User: What chemical problem does this site on a bacterial plasmid stabilization system protein pose for an antibody?

Model: It sets an arginine-rich helix beside strands bearing aromatic and aliphatic side chains, with acidic residues nearby, so a binder faces both charged and greasy surfaces. All structures and binding effects here come from computer prediction, not from experiment.

User: The target is: MKWSHTRRSRRDYDTAPSTVQAAFEKQLQLLLKDPHHPSLRTKKYQGADNIWQARVNRDWRFYFLIEANVYTILAIIPHPK

The starting antibody Fv is: VH: QVQLQESGAEVMKPGASVKISCKATGYTYTWDTVEWVKQRPGHGLEWIGEILISFGGTYYNEKFKGKATFTADTSSNTAYMQLSSLTSEDSAVYYCARTLRNDQYWGQGTTLTVSS VL: DIELTQSPATLSVTPGDSVSLSCRASQSIDDYLHWYQQKSHESPRLLIKYASTLESGIPSRFSGSGSGTDFTLSINSVETEDFGMYFCQQDLILPLTFGGGTKLEIK

Predicted complex (target, then binder):
Amino acid sequence: MKWSHTRRSRRDYDTAPSTVQAAFEKQLQLLLKDPHHPSLRTKKYQGADNIWQARVNRDWRFYFLIEANVYTILAIIPHPK
Amino acid sequence: QVQLQESGAEVMKPGASVKISCKATGYTYTWDTVEWVKQRPGHGLEWIGEILISFGGTYYNEKFKGKATFTADTSSNTAYMQLSSLTSEDSAVYYCARTLRNDQYWGQGTTLTVSS
Amino acid sequence: DIELTQSPATLSVTPGDSVSLSCRASQSIDDYLHWYQQKSHESPRLLIKYASTLESGIPSRFSGSGSGTDFTLSINSVETEDFGMYFCQQDLILPLTFGGGTKLEIK
């Protein structure tokens, strides 16, 4: 699997705290290796658009699409609550 | 072919509210952001804010907080901006824009005229 | 808010001339600078993203350079369809901001 940013997710990453940047990079490598890794807590977020959610850390999530062999990162944002 | 269609021109009285729509056609995904931009002669382009349609997350430029409210209807792939308590300073052309993966699309613009 | 200062305000040229437009940011925005063209009565059109990446469908006579605070849009051999307004926009620090624009007009 390969991956890419969107314009939104690239900005999200670059403006996130450095701890979130590091955690996202680690979690992204796990996603590329094993999308079912327990640390990711991968789950479907929206059925119509095939949007998936995964964990960055306790307080942050990232969202992505799976299209062919590419994960397209949509957003990296704080988790509500 | 992707197109963003905004609602038609509006003439409003001071104190009223207006809701501008931005409908995407030729594209069924709603996972990107919709941005809103104001343009007045002599004031250039002003970024009002953005909404992540599928996630509902909004950001408002502080200058437009309390003035602009963003909503979306994912089933119709339509974003909305409501402007409240209209004054003559709200007279402008309003654009919506979307970045879908690597491509950016703009609405045709909505001209709002606020006059007594 | 990030201020973007564009210069010159107006640039009068003859078709075939090569030109450079400047955009200066009030603080570093890395390469998060985009260039737009806007013709009379039209929506803005993205030309260059991330300082130097040409948008799909944009003629190769357009190019961008710079990072940090100083950015340049270059047009090699201006064509008649290139006349209009040019805006830079930063896309790193919310709220997003635009420069005041440079008008490219026929001499």
């Amino acid at each position: 699997m390969k991956w890419s940013h969107t314009r939104r997710s690239r900005r999200d990453y670059d403006t996130a705290p450095s701890t979130v940047q590091a955690a996202f990079e680690k979690q992204l490598q796990l996603l590329l290796k094993d999308p079912h890794h327990p640390s990711l807590r991968t789950k479907k977020y929206q059925g119509a658009d095939n949007i998936w959610q995964a964990r960055v850390n306790r307080d942050w999530r990232f969202y992505f699409l799976i299209e062919a062999n590419v994960y397209t990162i949509l957003a990296i944002i704080p988790h509500p609550k | 072919q992707v197109q963003l269609q905004e609602s038609g021109a509006e003439v409003m009285k001071p104190g009223a509210s207006v809701k501008i729509s931005c409908k995407a056609t030729g594209y069924t995904y709603t996972w990107d952001t919709v941005e809103w931009v104001k343009q007045r002669p002599g004031h250039g382009l002003e970024w009002i804010g953005e909404i992540l349609i599928s996630f509902g997350g909004t950001y408002y430029n502080e200058k437009f907080k309390g003035k602009a409210t963003f909503t979306a209807d994912t089933s119709s792939n339509t974003a909305y901006m409501q402007l409240s308590s209209l004054t003559s300073e709200d007279s402008a052309v309003y654009y919506c824009a979307r970045t879908l993966r690597n491509d950016q699309y703009w609405g045709q613009g909505t001209t709002l005229t606020v006059s007594s | 808010d990030i201020e973007l200062t564009q210069s010159p305000a107006t640039l009068s040229v003859t078709p075939g001339d090569s030109v450079s437009l400047s955009c200066r940011a009030s603080q570093s925005i890395d390469d998060y600078l985009h260039w737009y063209q806007q013709k009379s009565h039209e929506s803005p059109r993205l030309l260059i993203k991330y300082a130097s990446t040409l948008e799909s469908g944009i003629p190769s006579r357009f190019s961008g350079s710079g990072s940090g605070t100083d950015f340049t849009l270059s047009i090699n051999s201006v064509e008649t369809e290139d006349f209009g307004m040019y805006f830079c926009q930063q896309d790193l620090i919310l709220p997003l901001t635009f420069g005041g624009g440079t008008k490219l007009e026929i001499k």

How are residues named?

Model: H: and L: mark the heavy and light chains, each numbered sequentially; target residues have no prefix. Each mutant is compared with the parent, the best design so far.

User: H:Phe55, in CDR-H2, rests on Tyr45, Ile51, Tyr63 and Leu74. What does H:Phe55 to Glu do?

Model: The predicted effect is negative, and the mutant cannot be placed confidently on the target. A charge is probably costly on this hydrophobic patch.

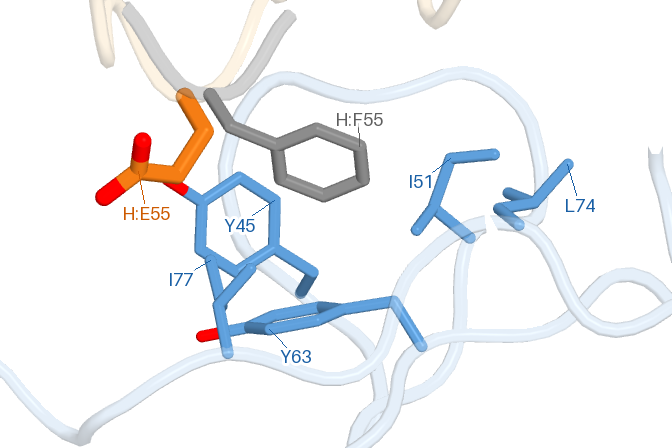
H:Phe55 to Glu near Tyr45, Ile51, Tyr63 and Leu74, with the old side chain gray, the new one orange and target residues blue. Dashes in these pictures mark polar contacts in a single prediction; only those that persist from model to model count as bonds in the text.

User: H:Ser54 grazes Tyr45 and Ile51, while H:Thr99 lies against Arg7. What about H:Ser54 to Val with H:Thr99 to Tyr?

Model: The predicted effect is neutral. Valine packs against Ile51 and tyrosine adds a hydrogen bond to Arg7, but H:Phe55 leaves Ile51 and L:Asp91 loses its salt bridge to Arg11. Gains and losses may cancel.

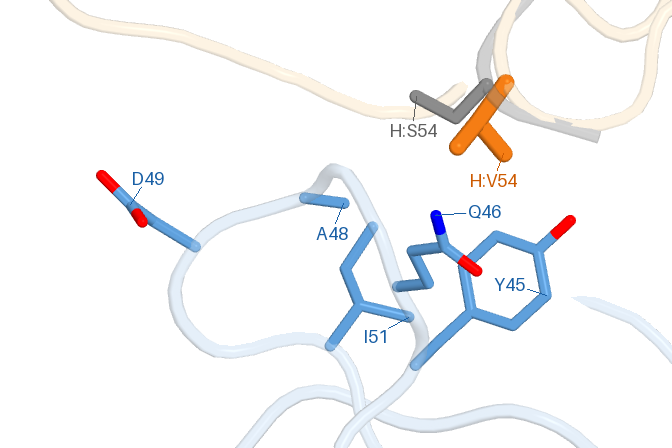
H:Ser54 to Val beside Tyr45 and Ile51.

User: H:Glu50 forms a salt bridge with Arg11. How does H:Glu50 to Ala fare?

Model: It has a strongly negative predicted effect, with no reliable binding arrangement. Alanine cannot pair with arginine, which suggests this salt bridge anchors the interface.

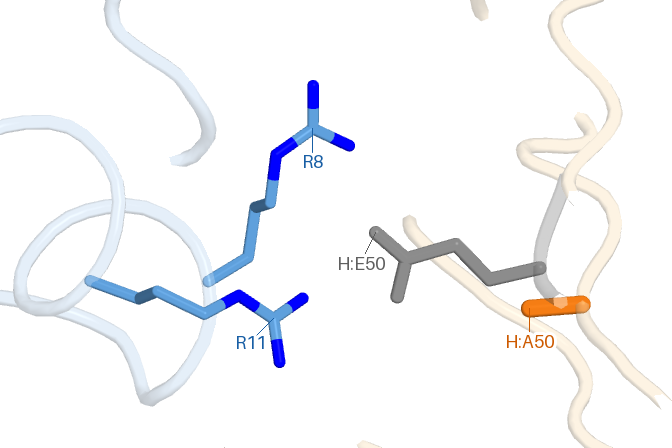
H:Glu50 to Ala near Arg8 and Arg11.

User: L:Tyr32 lies along Arg10, Arg11 and Asp14, hydrogen bonding to Asp14 and the Arg10 backbone; L:Leu94 brushes Arg11. Suppose we combine L:Tyr32 to Glu and L:Leu94 to Val?

Model: The prediction is negative, and the complex's geometry becomes uncertain. Removing the ring and putting an acid near Asp14 could explain it, though the valine may contribute.

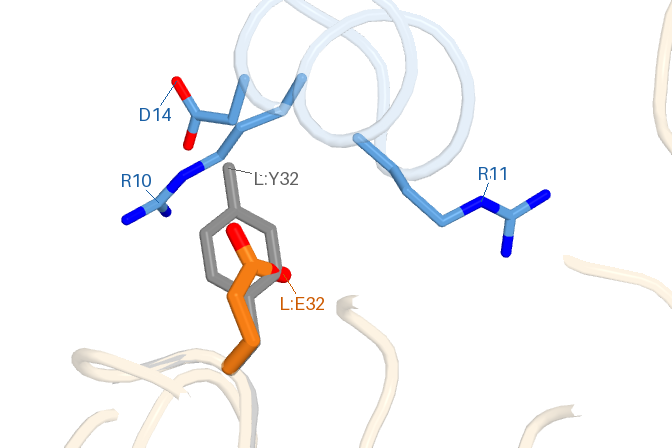
L:Tyr32 to Glu, overlaid on the parent's pose, with Arg10, Arg11 and Asp14.

User: H:Tyr29 leans on Asp49. What about H:Tyr29 to His together with L:Tyr32 to Phe, at that same helix-facing position?

Model: Predicted binding is essentially unchanged. Histidine only skims Asp49, while phenylalanine keeps the helix packing without the hydrogen bonds. L:Asp30 also nears the like-charged Asp14, and L:Asp91 lets go of Arg11. The ring of L:Tyr32 apparently matters more than its hydroxyl.

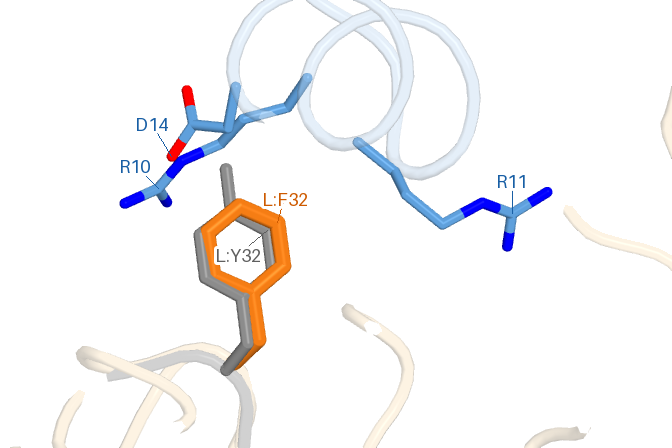
L:Tyr32 to Phe against Arg10, Arg11 and Asp14.

User: Back at Arg11's salt-bridge partner, what does H:Glu50 to Arg do?

Model: The predicted effect is strongly negative, and no trustworthy pose emerges. Like alanine, arginine removes the carboxylate, and it probably also repels Arg8 and Arg11.

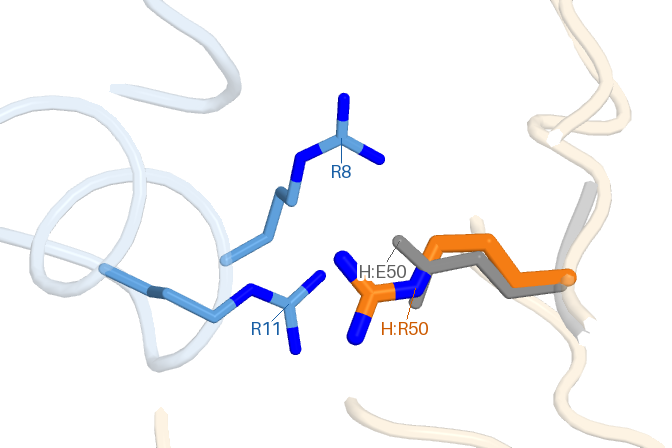
H:Glu50 to Arg, overlaid on the parent's pose, with Arg8 and Arg11.

User: And H:Tyr29 to Val alone, replacing the ring that touches Asp49?

Model: The effect comes out neutral in the prediction. Valine makes no lasting target contact, so that packing seems dispensable.

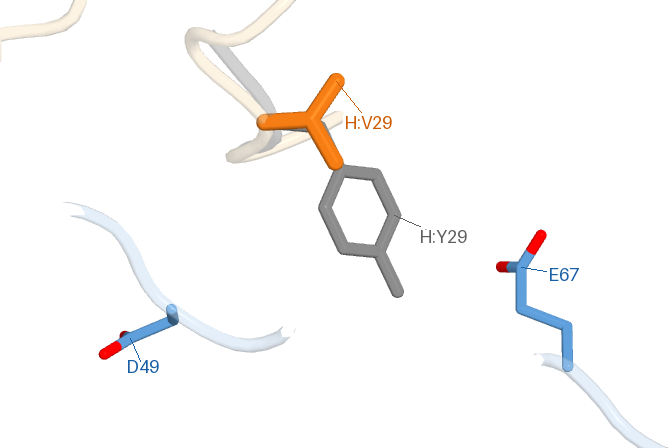
H:Tyr29 to Val near Asp49 and Glu67.

User: H:Arg101, in CDR-H3, makes a salt bridge with Glu67. What happens with H:Arg101 to Lys?

Model: The predicted effect is positive, and this mutant becomes the parent. Lysine keeps the salt bridge, packs against Thr6 and Thr72, and forms a backbone-to-backbone hydrogen bond with Arg7. H:Phe55 reaches Ala75, although the H:Tyr29 contact with Asp49 and the L:Asp91 bridge to Arg11 lapse. The slimmer cation may let the loop settle closer.

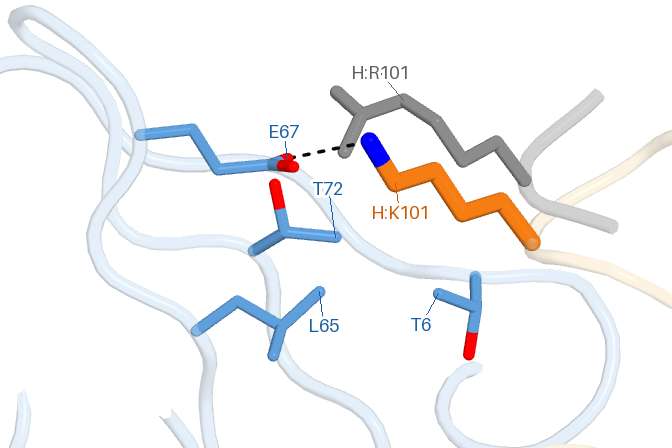
H:Arg101 to Lys among Thr6, Leu65, Glu67 and Thr72.

User: L:Tyr50, in CDR-L2, packs against Arg10. How about L:Tyr50 to Arg?

Model: This swap is negative for predicted binding. It puts a positive charge beside Arg10, and although L:Gln89 gains a hydrogen bond to Arg7, H:Lys101 loses Thr6, Thr72 and its backbone bond. Trading an aromatic surface for repulsion plausibly unsettles the fit.

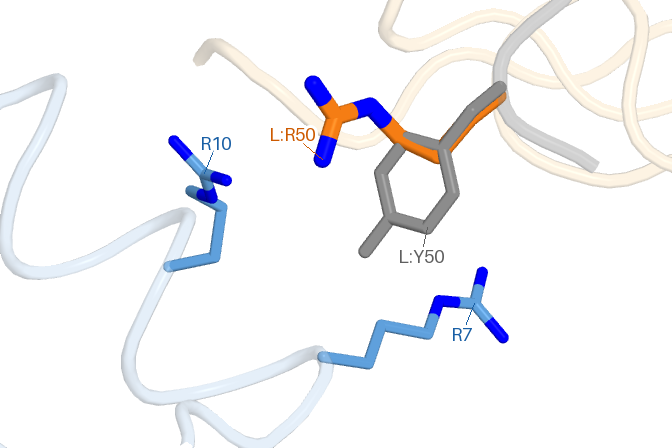
L:Tyr50 to Arg near Arg7 and Arg10.

User: L:Leu92, in CDR-L3, sits against Thr15. What comes of L:Leu92 to Asn?

Model: A negative predicted effect. Asparagine only grazes Arg11, Asp14 and Thr15. Other light-chain residues gain contacts with Arg7 and Arg11, but H:Phe55 slips off Leu74 and Ala75, and H:Lys101 off Thr6. Leucine's fit against Thr15 may help position the whole antibody.

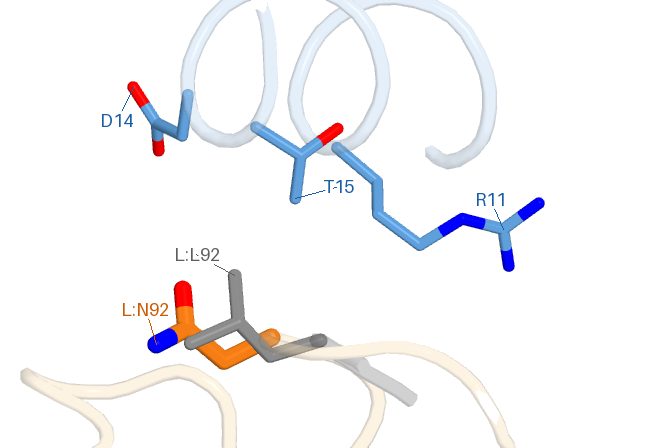
L:Leu92 to Asn beside Arg11, Asp14 and Thr15.

User: L:Asp31 forms a salt bridge with Arg10. What about L:Asp31 to Asn?

Model: Here the predicted effect is negative. Asparagine hardly reaches Arg10, H:Lys101 loses Thr6, and both H:Lys101 and H:Asn102 lose hydrogen bonds to the Arg7 backbone. Since the shapes are similar, the charge is probably what counts.

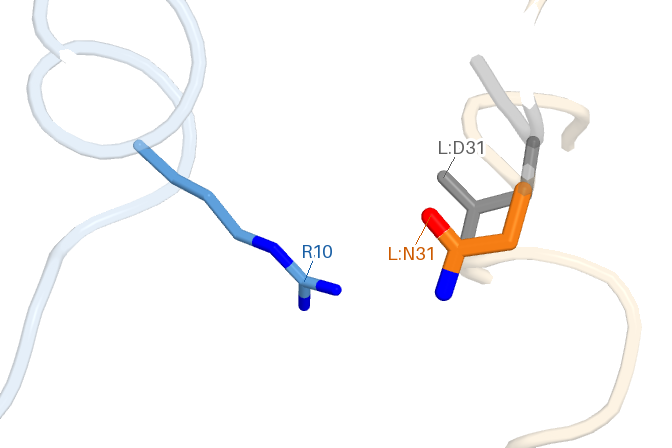
L:Asp31 to Asn beside Arg10.

User: H:Leu52 packs against Arg8, as L:Leu92 does against Thr15. What if we pair H:Leu52 to Thr with L:Leu92 to Tyr?

Model: Together they have a negative predicted effect. Threonine hydrogen bonds to Arg8, but tyrosine only skims the helix, and H:Lys101 loses Thr6, Thr72 and its backbone bond. Weaker Thr15 packing echoes the asparagine mutant, though either swap could be responsible.

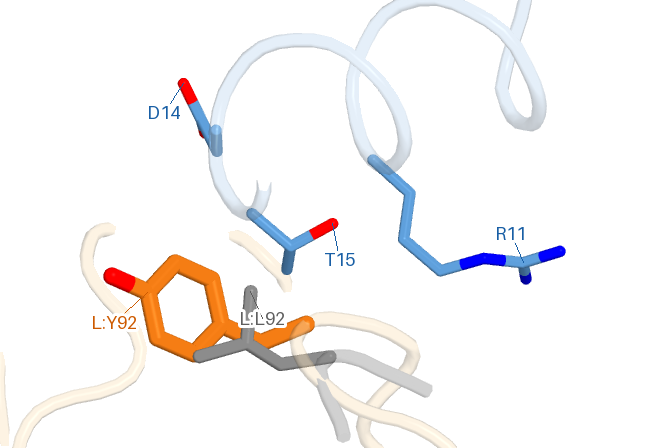
L:Leu92 to Tyr near Arg11, Asp14 and Thr15.

User: H:Phe55 now covers Tyr45, Ile51, Tyr63, Leu74 and Ala75, and L:Asp91 pairs with Arg7. What about H:Phe55 to Leu with L:Asp91 to Asn?

Model: The predicted effect is strongly positive, and both swaps enter the parent. Leucine packs only on Tyr45 and Tyr63, asparagine lightly touches Arg7 and Arg11, and H:Asn102 gains packing on Arg7. These contacts do not readily explain the gain, and neither swap can take sole credit.

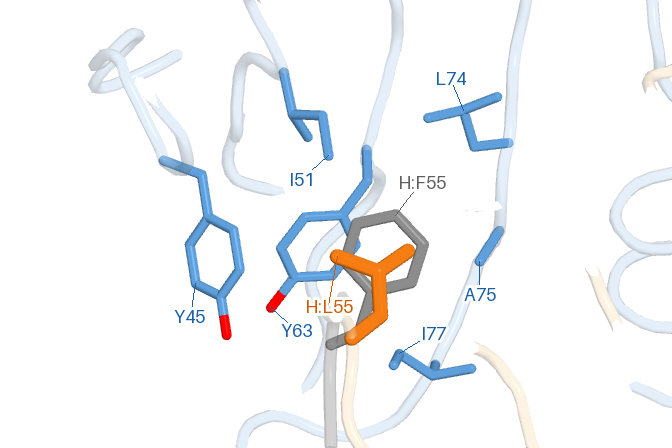
H:Phe55 to Leu near Tyr45, Ile51, Tyr63, Leu74, Ala75 and Ile77.

User: With that leucine resting on Tyr45 and Tyr63, what does H:Leu55 to Met do?

Model: The prediction turns sharply negative. Methionine keeps both tyrosines and reaches Ile77, while L:Asn91 hydrogen bonds to Arg11. H:Trp31 shifts from Leu65 to Ala75, and H:Asn102 stops packing on Arg7. The flexible, unbranched chain may seat the antibody differently; being hydrophobic seems insufficient here.

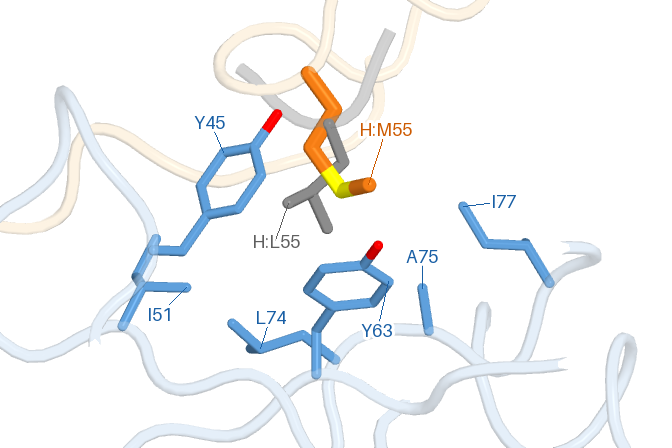
H:Leu55 to Met near Tyr45, Tyr63 and Ile77.

User: H:Gly57 has no steady contact with the target. What about H:Gly57 to Pro?

Model: The effect is predicted to be positive, so proline joins the parent. It packs against Ile77, and H:Glu50 adds a salt bridge to Arg8. Proline may stiffen CDR-H2 in a useful shape while supplying a nonpolar surface.

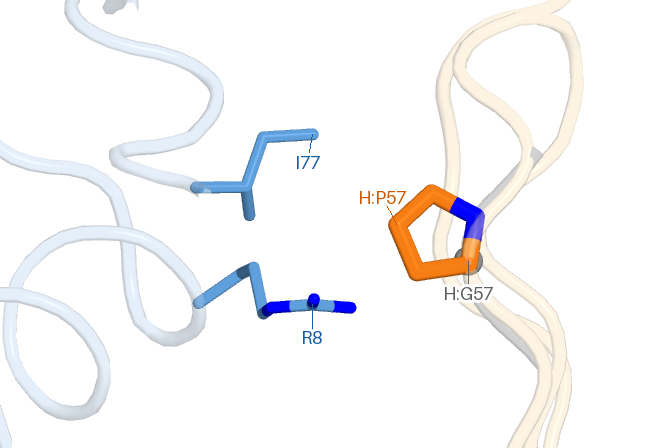
H:Gly57 to Pro with Arg8 and Ile77.

User: L:Tyr50 now lies against Arg7 and Arg10, both near L:Asn91's light contact with Arg7 and Arg11. How do L:Tyr50 to Met and L:Asn91 to Asp fare together?

Model: Their predicted effect is strongly negative. Aspartate restores the Arg7 salt bridge, but methionine packs only on Arg10. H:Leu55 gains a backbone hydrogen bond to Tyr45 and L:His34 packs on Arg7, while H:Asn102 loses its Arg7 packing and H:Thr30 its hydrogen bond to Asp49. The missing ring, the restored charge or both could be responsible.

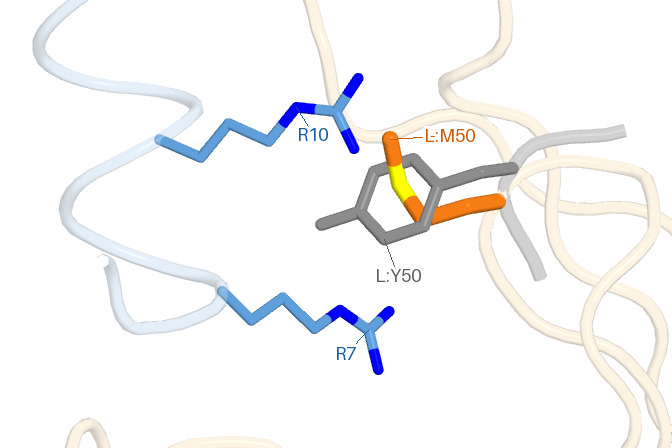
L:Tyr50 to Met beside Arg7 and Arg10.

User: H:Thr30 packs and hydrogen bonds with Asp49; H:Asn102 packs on Arg7 and bonds to its backbone. What about H:Thr30 to Asp with H:Asn102 to Tyr?

Model: A large negative effect is predicted. Aspartate only brushes Ala48 and the like-charged Asp49, while tyrosine lies on His5, Thr6 and Arg7 without the backbone bond. Both swaps give up hydrogen bonds, a likely cost that cannot be apportioned between them.

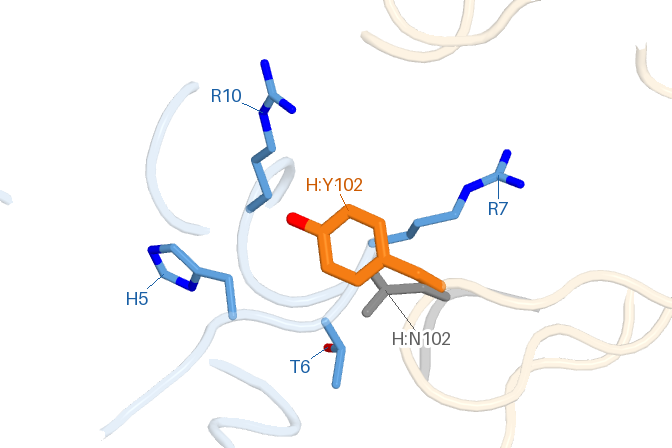
H:Asn102 to Tyr near His5, Thr6, Arg7 and Arg10.

User: Which design comes out best overall?

Model: The one carrying H:Arg101 to Lys, H:Phe55 to Leu, L:Asp91 to Asn and H:Gly57 to Pro. Its predicted binding is far better than the start's, with a confidently modelled interface.

Its sequence is: VH: QVQLQESGAEVMKPGASVKISCKATGYTYTWDTVEWVKQRPGHGLEWIGEILISLGPTYYNEKFKGKATFTADTSSNTAYMQLSSLTSEDSAVYYCARTLKNDQYWGQGTTLTVSS VL: DIELTQSPATLSVTPGDSVSLSCRASQSIDDYLHWYQQKSHESPRLLIKYASTLESGIPSRFSGSGSGTDFTLSINSVETEDFGMYFCQQNLILPLTFGGGTKLEIK

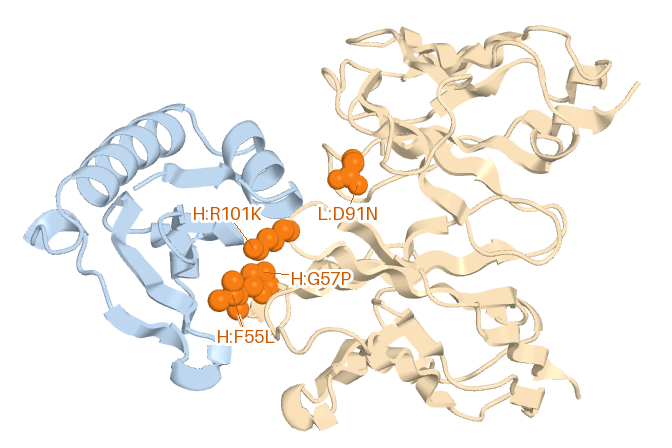
The final complex, with the target pale blue, the binder pale orange and side chains differing from the start as orange spheres.

User: What does this target want from a binder?

Model: On the helix, the predictions favor acids at H:Glu50, for Arg8 and Arg11, and at L:Asp31, for Arg10. They also favor aromatic rings at L:Tyr32 and L:Tyr50, and L:Leu92 against Thr15. Not every arginine needs an acid: the best design has neutral L:Asn91 beside Arg7.

On the strands, they favor nonpolar side chains of suitable shape: H:Leu55 on Tyr45 and Tyr63, H:Pro57 on Ile77, and the unvaried H:Trp31 on Ile51, Leu65 and Leu74. H:Lys101 suits Glu67, while small polar H:Thr30 and H:Asn102 bond to Asp49 and the Arg7 backbone, though these two are only varied together.

The predictions argue against removing either helix-facing acid, placing cations beside the arginines, or substituting Glu or Met at H:55. Extra contacts alone do not ensure better predicted binding, especially when they displace CDR-H3 from Arg7.